# Design review: a nanobody against a nucleotidyltransferase

The starting design is a 120-residue nanobody (VHH) that rests all three CDR loops on a mostly helical face of its target, a nucleotidyltransferase.

Target sequence: MEYNLTKKEIRLDRKINELDRFVLDFCRLLDEYVLVSGYVSIIFGRSRATEDVDLLIPKMDIEEFSKRWEKIQNSGFECINTTEINEALAILNEGSNIRFSRKGKSIPNMEFKFIQNDIHKYSFGNKIKVIMKDETLYISSLEMQIAYKLMLGKEGNRKDLEDAKHIYELFKEKLNNEELLKLIRELNSEKEFELIK

Starting design: QVQLQESGGGLVQAGGSLRLSCAASGSTPRFFLMDWDRQAPGKQRELVATIFFNGTASYADSVKGRFTISRDNAKNTVYLQMNSLKPEDTAVYYCNAGLLTPKGKAEEYWGQGTQVTVSS

The predicted pose of the binder on its target:
Amino acid sequence: MEYNLTKKEIRLDRKINELDRFVLDFCRLLDEYVLVSGYVSIIFGRSRATEDVDLLIPKMDIEEFSKRWEKIQNSGFECINTTEINEALAILNEGSNIRFSRKGKSIPNMEFKFIQNDIHKYSFGNKIKVIMKDETLYISSLEMQIAYKLMLGKEGNRKDLEDAKHIYELFKEKLNNEELLKLIRELNSEKEFELIK
Amino acid sequence: QVQLQESGGGLVQAGGSLRLSCAASGSTPRFFLMDWDRQAPGKQRELVATIFFNGTASYADSVKGRFTISRDNAKNTVYLQMNSLKPEDTAVYYCNAGLLTPKGKAEEYWGQGTQVTVSS
Repeated sequence: MEYNLTKKEIRLDRKINELDRFVLDFCRLLDEYVLVSGYVSIIFGRSRATEDVDLLIPKMDIEEFSKRWEKIQNSGFECINTTEINEALAILNEGSNIRFSRKGKSIPNMEFKFIQNDIHKYSFGNKIKVIMKDETLYISSLEMQIAYKLMLGKEGNRKDLEDAKHIYELFKEKLNNEELLKLIRELNSEKEFELIK
Repeated sequence: QVQLQESGGGLVQAGGSLRLSCAASGSTPRFFLMDWDRQAPGKQRELVATIFFNGTASYADSVKGRFTISRDNAKNTVYLQMNSLKPEDTAVYYCNAGLLTPKGKAEEYWGQGTQVTVSS
């Protein structure tokens, strides 16, 4: 594994598995996106299962969304929530996600959500390119992933603290520590950070 | 309490430039991000540009390459340099500032807006 700080690129020596292929196949259908949360931990070797992959997309109007919707459906995916484009867009505009799976399958799901809040904006605006062989994906900022997971860990959620610790230890010497500490402070998670150091 | 004041709007011919300013005052902490939004008559408010505390900026596709967001921490002020203006840029421009909360939602502060009118 190699992280180029100047380019904001990570090269993984990772064998593409079935989950990765699902994510790659879906993300090829998009112009801009950022992957967040659990899948980001998994591609860096966190040993845990997931049925869901979380994806953030810039807001779209009905014309843009309809074109994307048709492309997704014509590529062998289907929305689990609804068959109606207007209903799907209404769910997204309310700040909820919709779920896509391969046609005829129930898992894995792509949890498709519009950018709604400042954490989403930061994750998207500071996204990192990940290269696996000849394939590329975009993930949230490592510093935000760590800080956000620490914030989620405040209520004793050990899974989130372990995710934060895993990413921190893996990238410790390559993180922007000034930025990381600022995010941790903004999310009032200094105590949780001391627990994983 | 935080107060935001926009300035620099006005009437300009197509192809011209304007520089908007947004000054924050009051007992203001360091903001996590600051935005410029705009709203044309009869249209929904749209995000134009964001600057984050780390200096990174992002832009709406419609303004990329023409608009530049920047900040001056000493003056606690955010700027929007708008070049190559088009009639489609005509709108009220709003400054917004956010602080993160432990639940991941920013507390938002909005200015009153400044009118930009681009004549053809």

Numbering runs sequentially along each chain and follows no antibody scheme. All structures and binding outcomes here are computed rather than measured.

In CDR1, F32 lies against target D118, Y122 and L183, L33 against target D118 and K121, and D35 forms a salt bridge with that lysine. In CDR2, F52 covers target K121, Y122 and G125, while F53 meets target Y122, E179, K182 and L183. Binder N54 and T56 add hydrogen bonds. In CDR3, L100 contacts target I119 and L187, and A106 contacts target D118. Binder R30, D61 and E108 lie near like charges, target R185, E32 and D118 respectively.

Substitutions always refer to the binder. Each design is built on and compared with the incumbent, the best design so far.

## 1. F52Q/L100Y

Prediction places F52Q/L100Y below the incumbent, here the starting design. The substitutions remove the ring lying on target K121, Y122 and G125 and enlarge the side chain facing target I119 and L187. The variant has no reliable pose, and either change could be responsible.

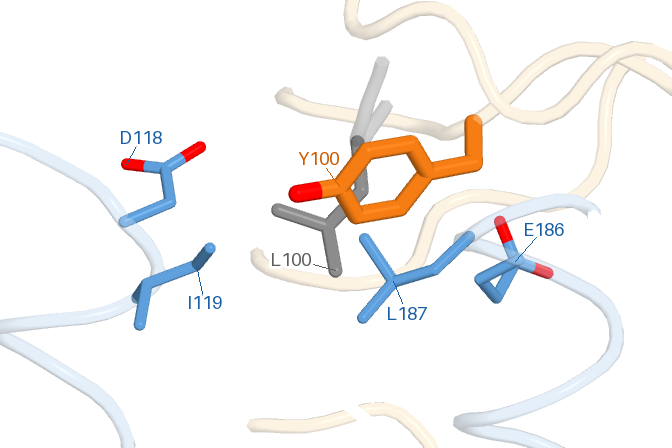
L100Y is overlaid on the earlier pose near target D118, I119, E186 and L187, with the old side chain gray, the new one orange and target residues blue. In every panel, a dashed line is a polar contact in that particular model; the text counts only contacts that most of the models share.

## 2. F32N

After F32N, the binder is expected to hold the target more loosely than the incumbent does. Phenylalanine spans target D118, Y122 and L183. The position of the asparagine is uncertain, but a small polar amide probably cannot replace that packing.

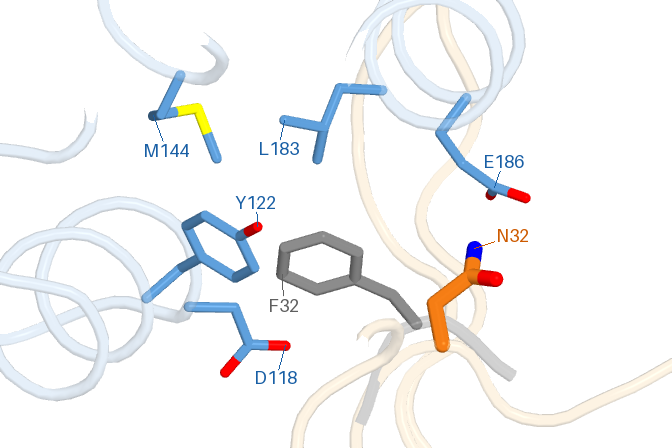
F32N is overlaid on the earlier pose among target D118, Y122, M144, L183 and E186.

## 3. F53I/G98A

The F53I/G98A variant is predicted to bind less tightly than the incumbent. Binder F53 rests on target Y122, E179, K182 and L183, whereas binder G98 only grazes target D118. Losing the ring is a plausible cause, though the variant cannot be placed with confidence and the alanine may contribute.

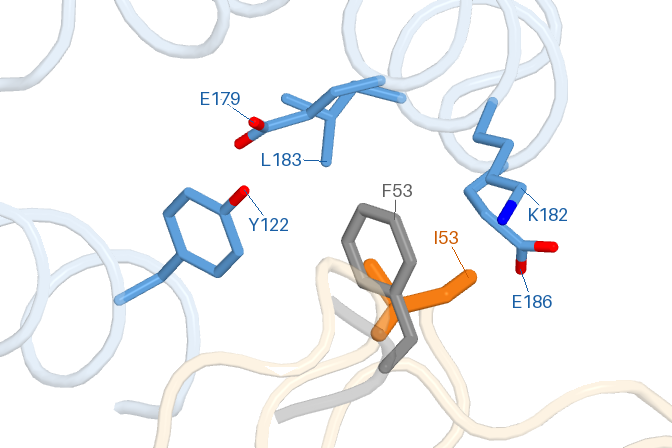
F53I is shown with target Y122, E179, K182, L183 and E186.

## 4. P29R/R30I

When P29R/R30I is modeled, the complex is greatly stabilized, and this design becomes the incumbent. Binder P29 has no steady contact, while R29 forms a salt bridge with target E186. Binder I30 removes a positive charge near target R185, packs against target K182 and hydrogen-bonds to it through the backbone.

Moving the arginine one position appears to suit the charges on this helix, although neither substitution is tested alone. The gain comes despite loss of the salt bridge from binder D35 to target K121 and the contact from binder F52 to target G125.

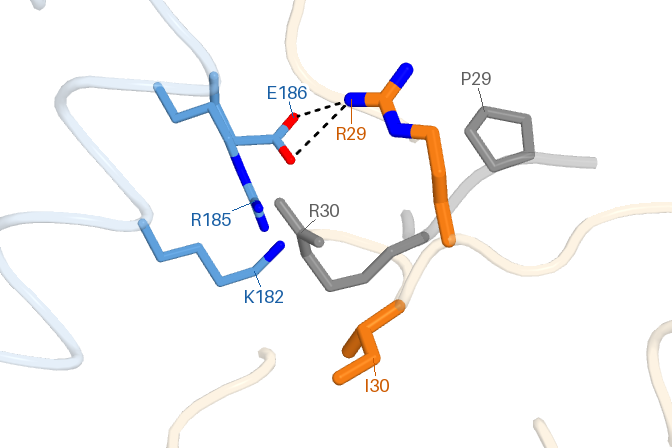
P29R/R30I is shown beside target K182, R185 and E186.

## 5. P102F/G104L

P102F/G104L is computed to rank far below the incumbent. Binder P102 sits against target L187 and N188, which phenylalanine only brushes. Binder L104 gains packing with target N117, but binder I30 and F32 lose theirs with target K182 and M144, respectively. Proline and glycine often set a loop's shape, so a distorted CDR3 may outweigh the contacts gained elsewhere.

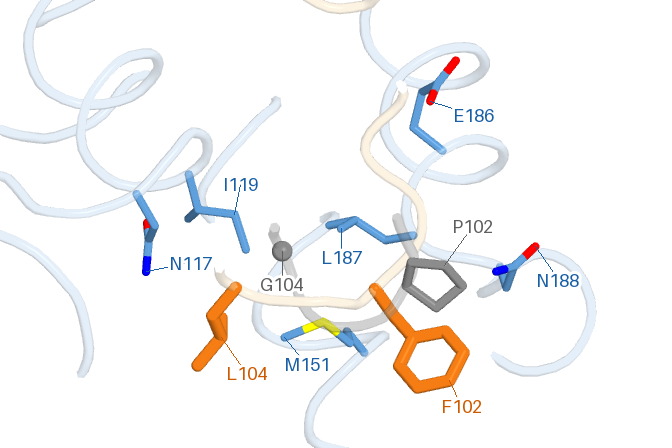
P102F/G104L is shown with target N117, I119, M151, E186, L187 and N188.

## 6. A106T

With A106T, the binder's predicted hold is tighter than the incumbent's, and the substitution is carried forward. Threonine keeps alanine's packing against target D118 and adds a hydrogen bond to it. A hydroxyl is a natural partner for a carboxylate, which likely explains the gain. Binder L100 also picks up contact with target I119.

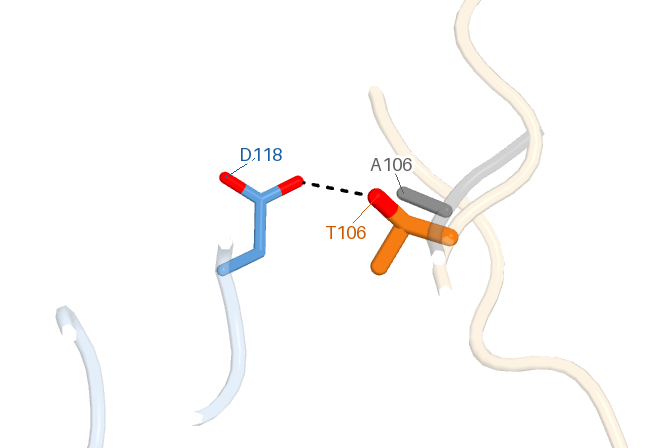
A106T is shown beside target D118.

## 7. F32L/F53K

The F32L/F53K variant is expected to bind far less tightly than the incumbent. Both original rings lie on target Y122 and L183, and binder F32 also reaches target M144. No dependable pose emerges, but shrinking one side chain and charging the other probably undermines a shared hydrophobic patch.

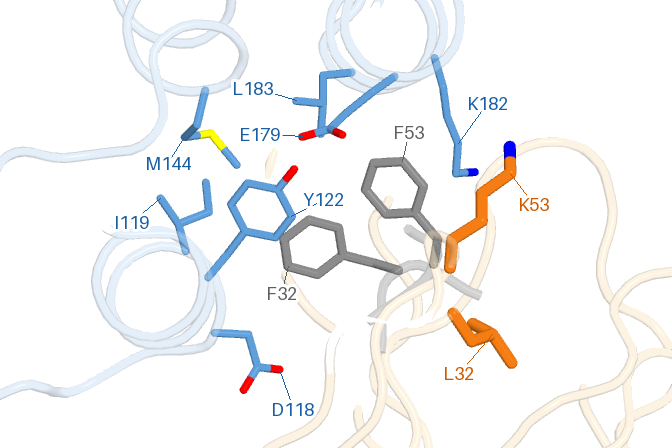
F32L/F53K is overlaid on the earlier pose near target D118, Y122, M144, E179, K182 and L183.

## 8. T56G

Modeling T56G destabilizes the complex relative to the incumbent. Threonine both packs against target N126 and hydrogen-bonds to it, whereas glycine makes no lasting contact. The backbone bond from binder I30 to target K182 also goes. Extra packing by binder L33, F52 and N54 apparently does not compensate.

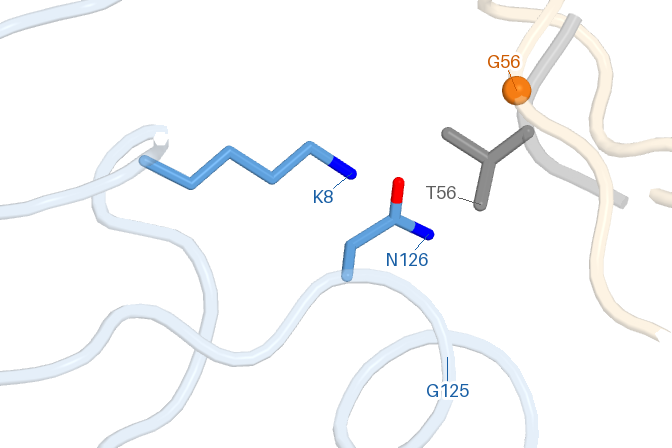
T56G is shown with target K8, G125 and N126.

## 9. F52L/F53Y

Prediction puts F52L/F53Y far below the incumbent. Leucine removes the ring over target K121 and Y122, and tyrosine adds a hydroxyl to the ring among target Y122, E179, K182 and L183. Both changes look conservative, yet either might spoil a close fit. Without a trustworthy pose, the cause stays open.

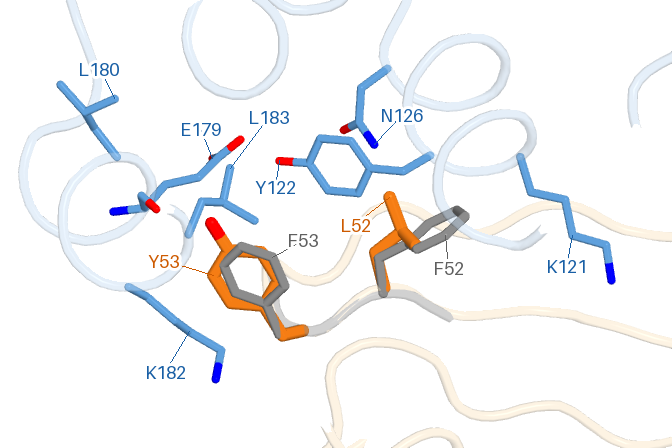
F52L/F53Y is overlaid on the earlier pose near target K121, Y122, N126, E179, K182 and L183.

## 10. R29Y/F52L

After R29Y/F52L, the binder is predicted to hold on far more loosely than the incumbent. Tyrosine cannot reproduce arginine's salt bridge to target E186, and leucine offers no flat face to target K121 and Y122. The variant's placement is unresolved. F52L is common to this design and the previous one, which makes it suspect without isolating it.

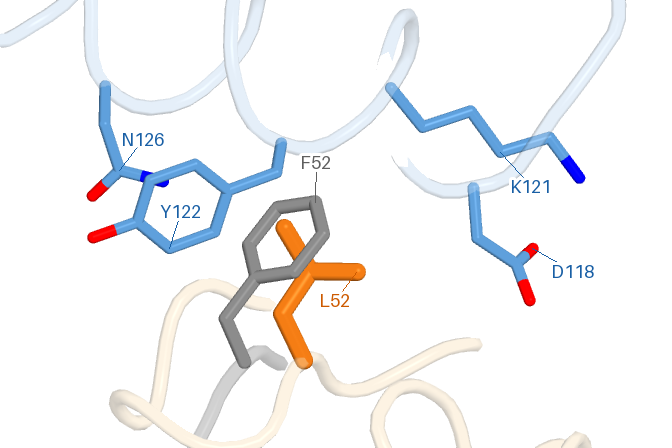
F52L is shown with target D118, K121, Y122 and N126.

## 11. F32V

The F32V variant has far weaker predicted binding than the incumbent. It yields no reliable pose, but valine is probably too short to span target D118, Y122, M144 and L183 as phenylalanine does. Together with F32N, this suggests that the position needs size and shape as well as hydrophobicity.

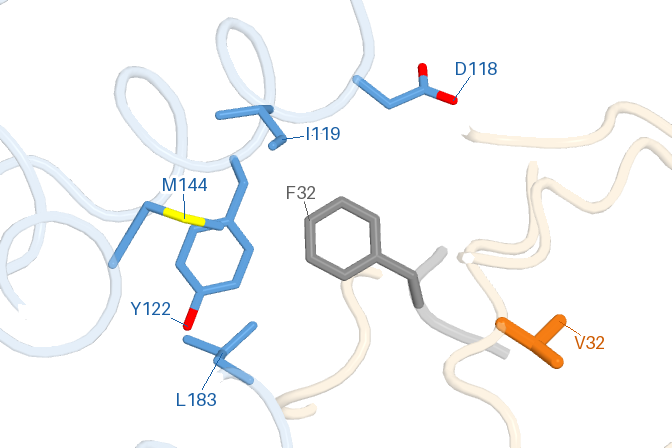
F32V is overlaid on the earlier pose among target D118, I119, Y122, M144 and L183.

## 12. K103V/T106R

With K103V/T106R, the modeled complex is less stable than the incumbent's. Binder position 103 hardly meets the target before or after. Binder R106 trades threonine's hydrogen bond for a salt bridge with target D118, but also brings its charge near target K121. That repulsion may offset the bridge, though an effect of the valine cannot be excluded.

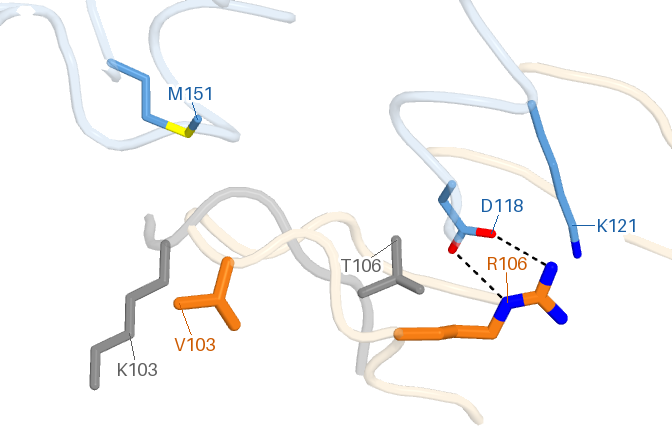
K103V/T106R is shown with target D118, K121 and M151.

## 13. E108H

E108H is computed to rank above the incumbent and takes its place. Glutamate puts a negative charge close to target D118, whereas histidine hydrogen-bonds to it. Exchanging repulsion for a polar bond is the likely benefit. Binder T56 also gains contact with target G125.

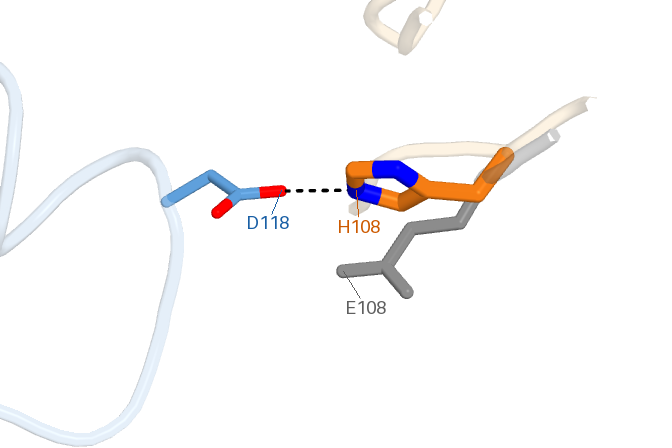
E108H is shown beside target D118.

## 14. N54Y

After N54Y, the expected grip on the target is looser than the incumbent's. Asparagine hydrogen-bonds to target Y122, N126 and E179. Tyrosine reaches target N176 and makes a backbone bond to target N126, but gives up the bonds to Y122 and E179. Binder T56 also loses its contacts, so the larger ring seems to disrupt a compact polar network.

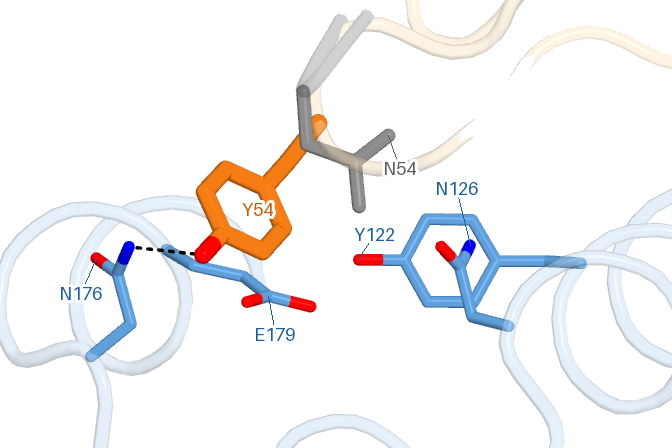
N54Y is shown with target Y122, N126, N176 and E179.

## 15. F53K

The F53K variant is predicted to bind far less tightly than the incumbent. Lysine abandons the packing against target Y122, E179, K182 and L183 for a salt bridge with target E186. Binder R29 loses its own bridge to that glutamate, and binder I30 loses hold of target K182. The new ion pair thus appears merely to replace an existing one, leaving the lost packing uncompensated.

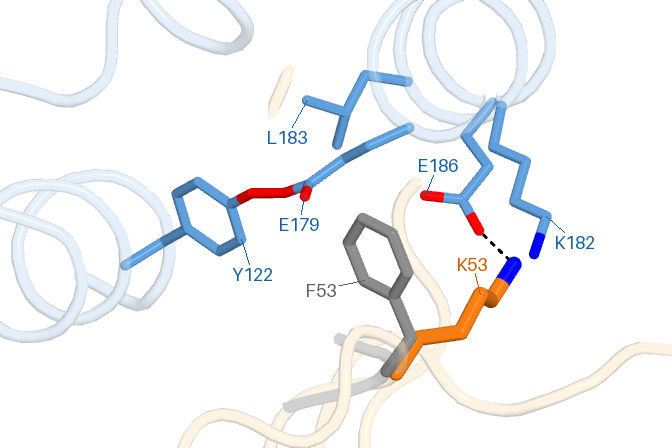
F53K is shown with target Y122, E179, K182, L183 and E186.

## 16. T106S

When T106S is modeled, the stability of the complex is about unchanged, and the incumbent keeps its threonine. Serine preserves both the hydrogen bond and the packing with target D118. This suggests that the hydroxyl matters and the methyl group adds little.

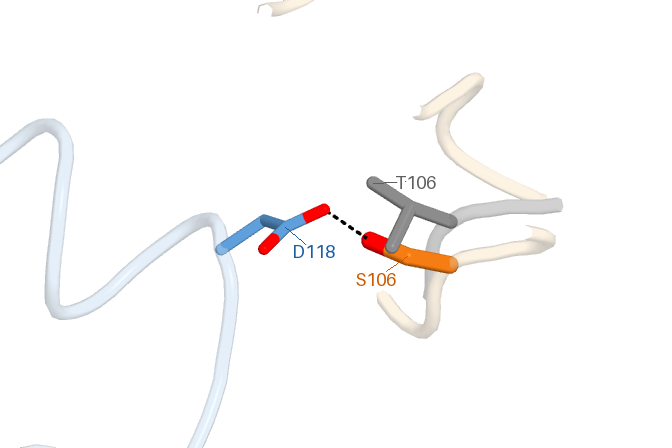
T106S is shown beside target D118.

## 17. T101R/G104Y

Prediction ranks T101R/G104Y far below the incumbent. Binder position 101 only skims target E186 and L187 with either side chain. Binder Y104 adds packing against target I119, Y148 and M151, while binder P102 loses target N188. These contacts do not explain so large a drop. As in design 5, replacing the glycine may strain the loop.

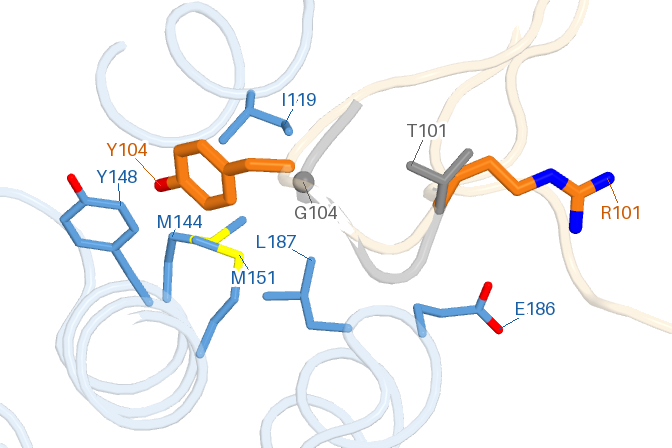
T101R/G104Y is shown with target I119, M144, Y148, M151, E186 and L187.

## 18. L100A

With L100A, the binder is expected to hold the target far more loosely than the incumbent does. Leucine contacts target I119, E186 and L187, and alanine retains only E186. Other contacts shift in both directions, but losing the two hydrophobic partners is the likeliest cause.

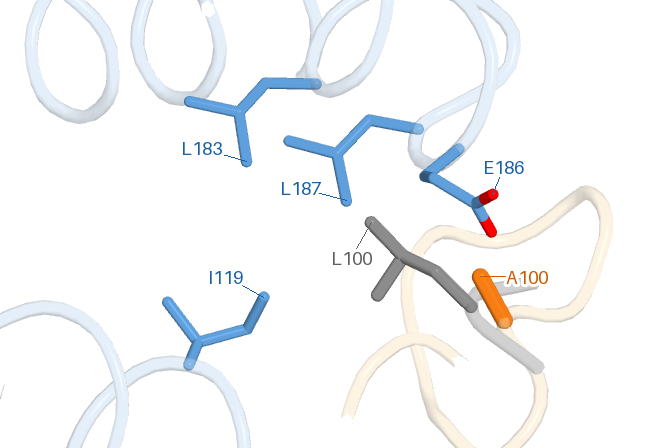
L100A is shown with target I119, L183, E186 and L187.

## The best design and what the target wants

The best of the series is design 13, which carries P29R/R30I/A106T/E108H. Its predicted binding is far better than that of the start, and its interface is modeled with confidence.

Final design: QVQLQESGGGLVQAGGSLRLSCAASGSTRIFFLMDWDRQAPGKQRELVATIFFNGTASYADSVKGRFTISRDNAKNTVYLQMNSLKPEDTAVYYCNAGLLTPKGKTEHYWGQGTQVTVSS

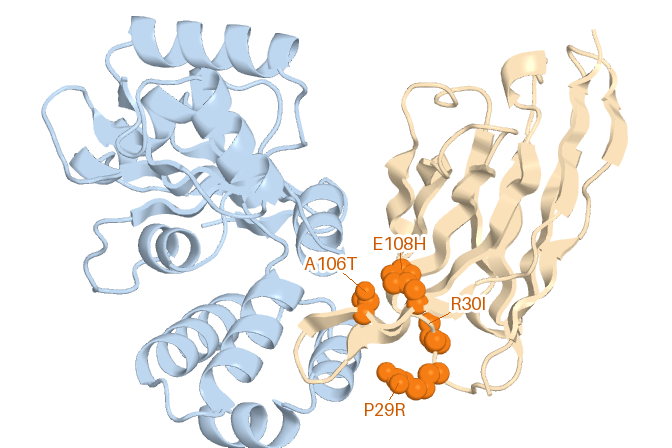
The whole final complex is shown with the target pale blue, the binder pale orange and the side chains that differ from the start as orange spheres.

The predictions favor a hydrophobic center, with binder F32 and F53 over target Y122 and L183, and binder L100 reaching target I119 and L187. Single substitutions support each of these. Binder F52 also seems worth keeping, although its evidence comes only from paired changes.

Around that center, they favor compact hydrogen-bonding side chains: binder N54 and T56 toward target N126, and threonine or serine at binder 106 with histidine at 108 toward target D118. Binder R29 and I30 are favored as a pair, facing target E186 and K182.

They disfavor smaller or charged residues in the center, a bulky ring at binder 54, glycine at 56 and an acid beside target D118. Paired changes also argue for leaving binder P102 and G104 alone. A new salt bridge is unlikely to help if it sacrifices packing or brings like charges together.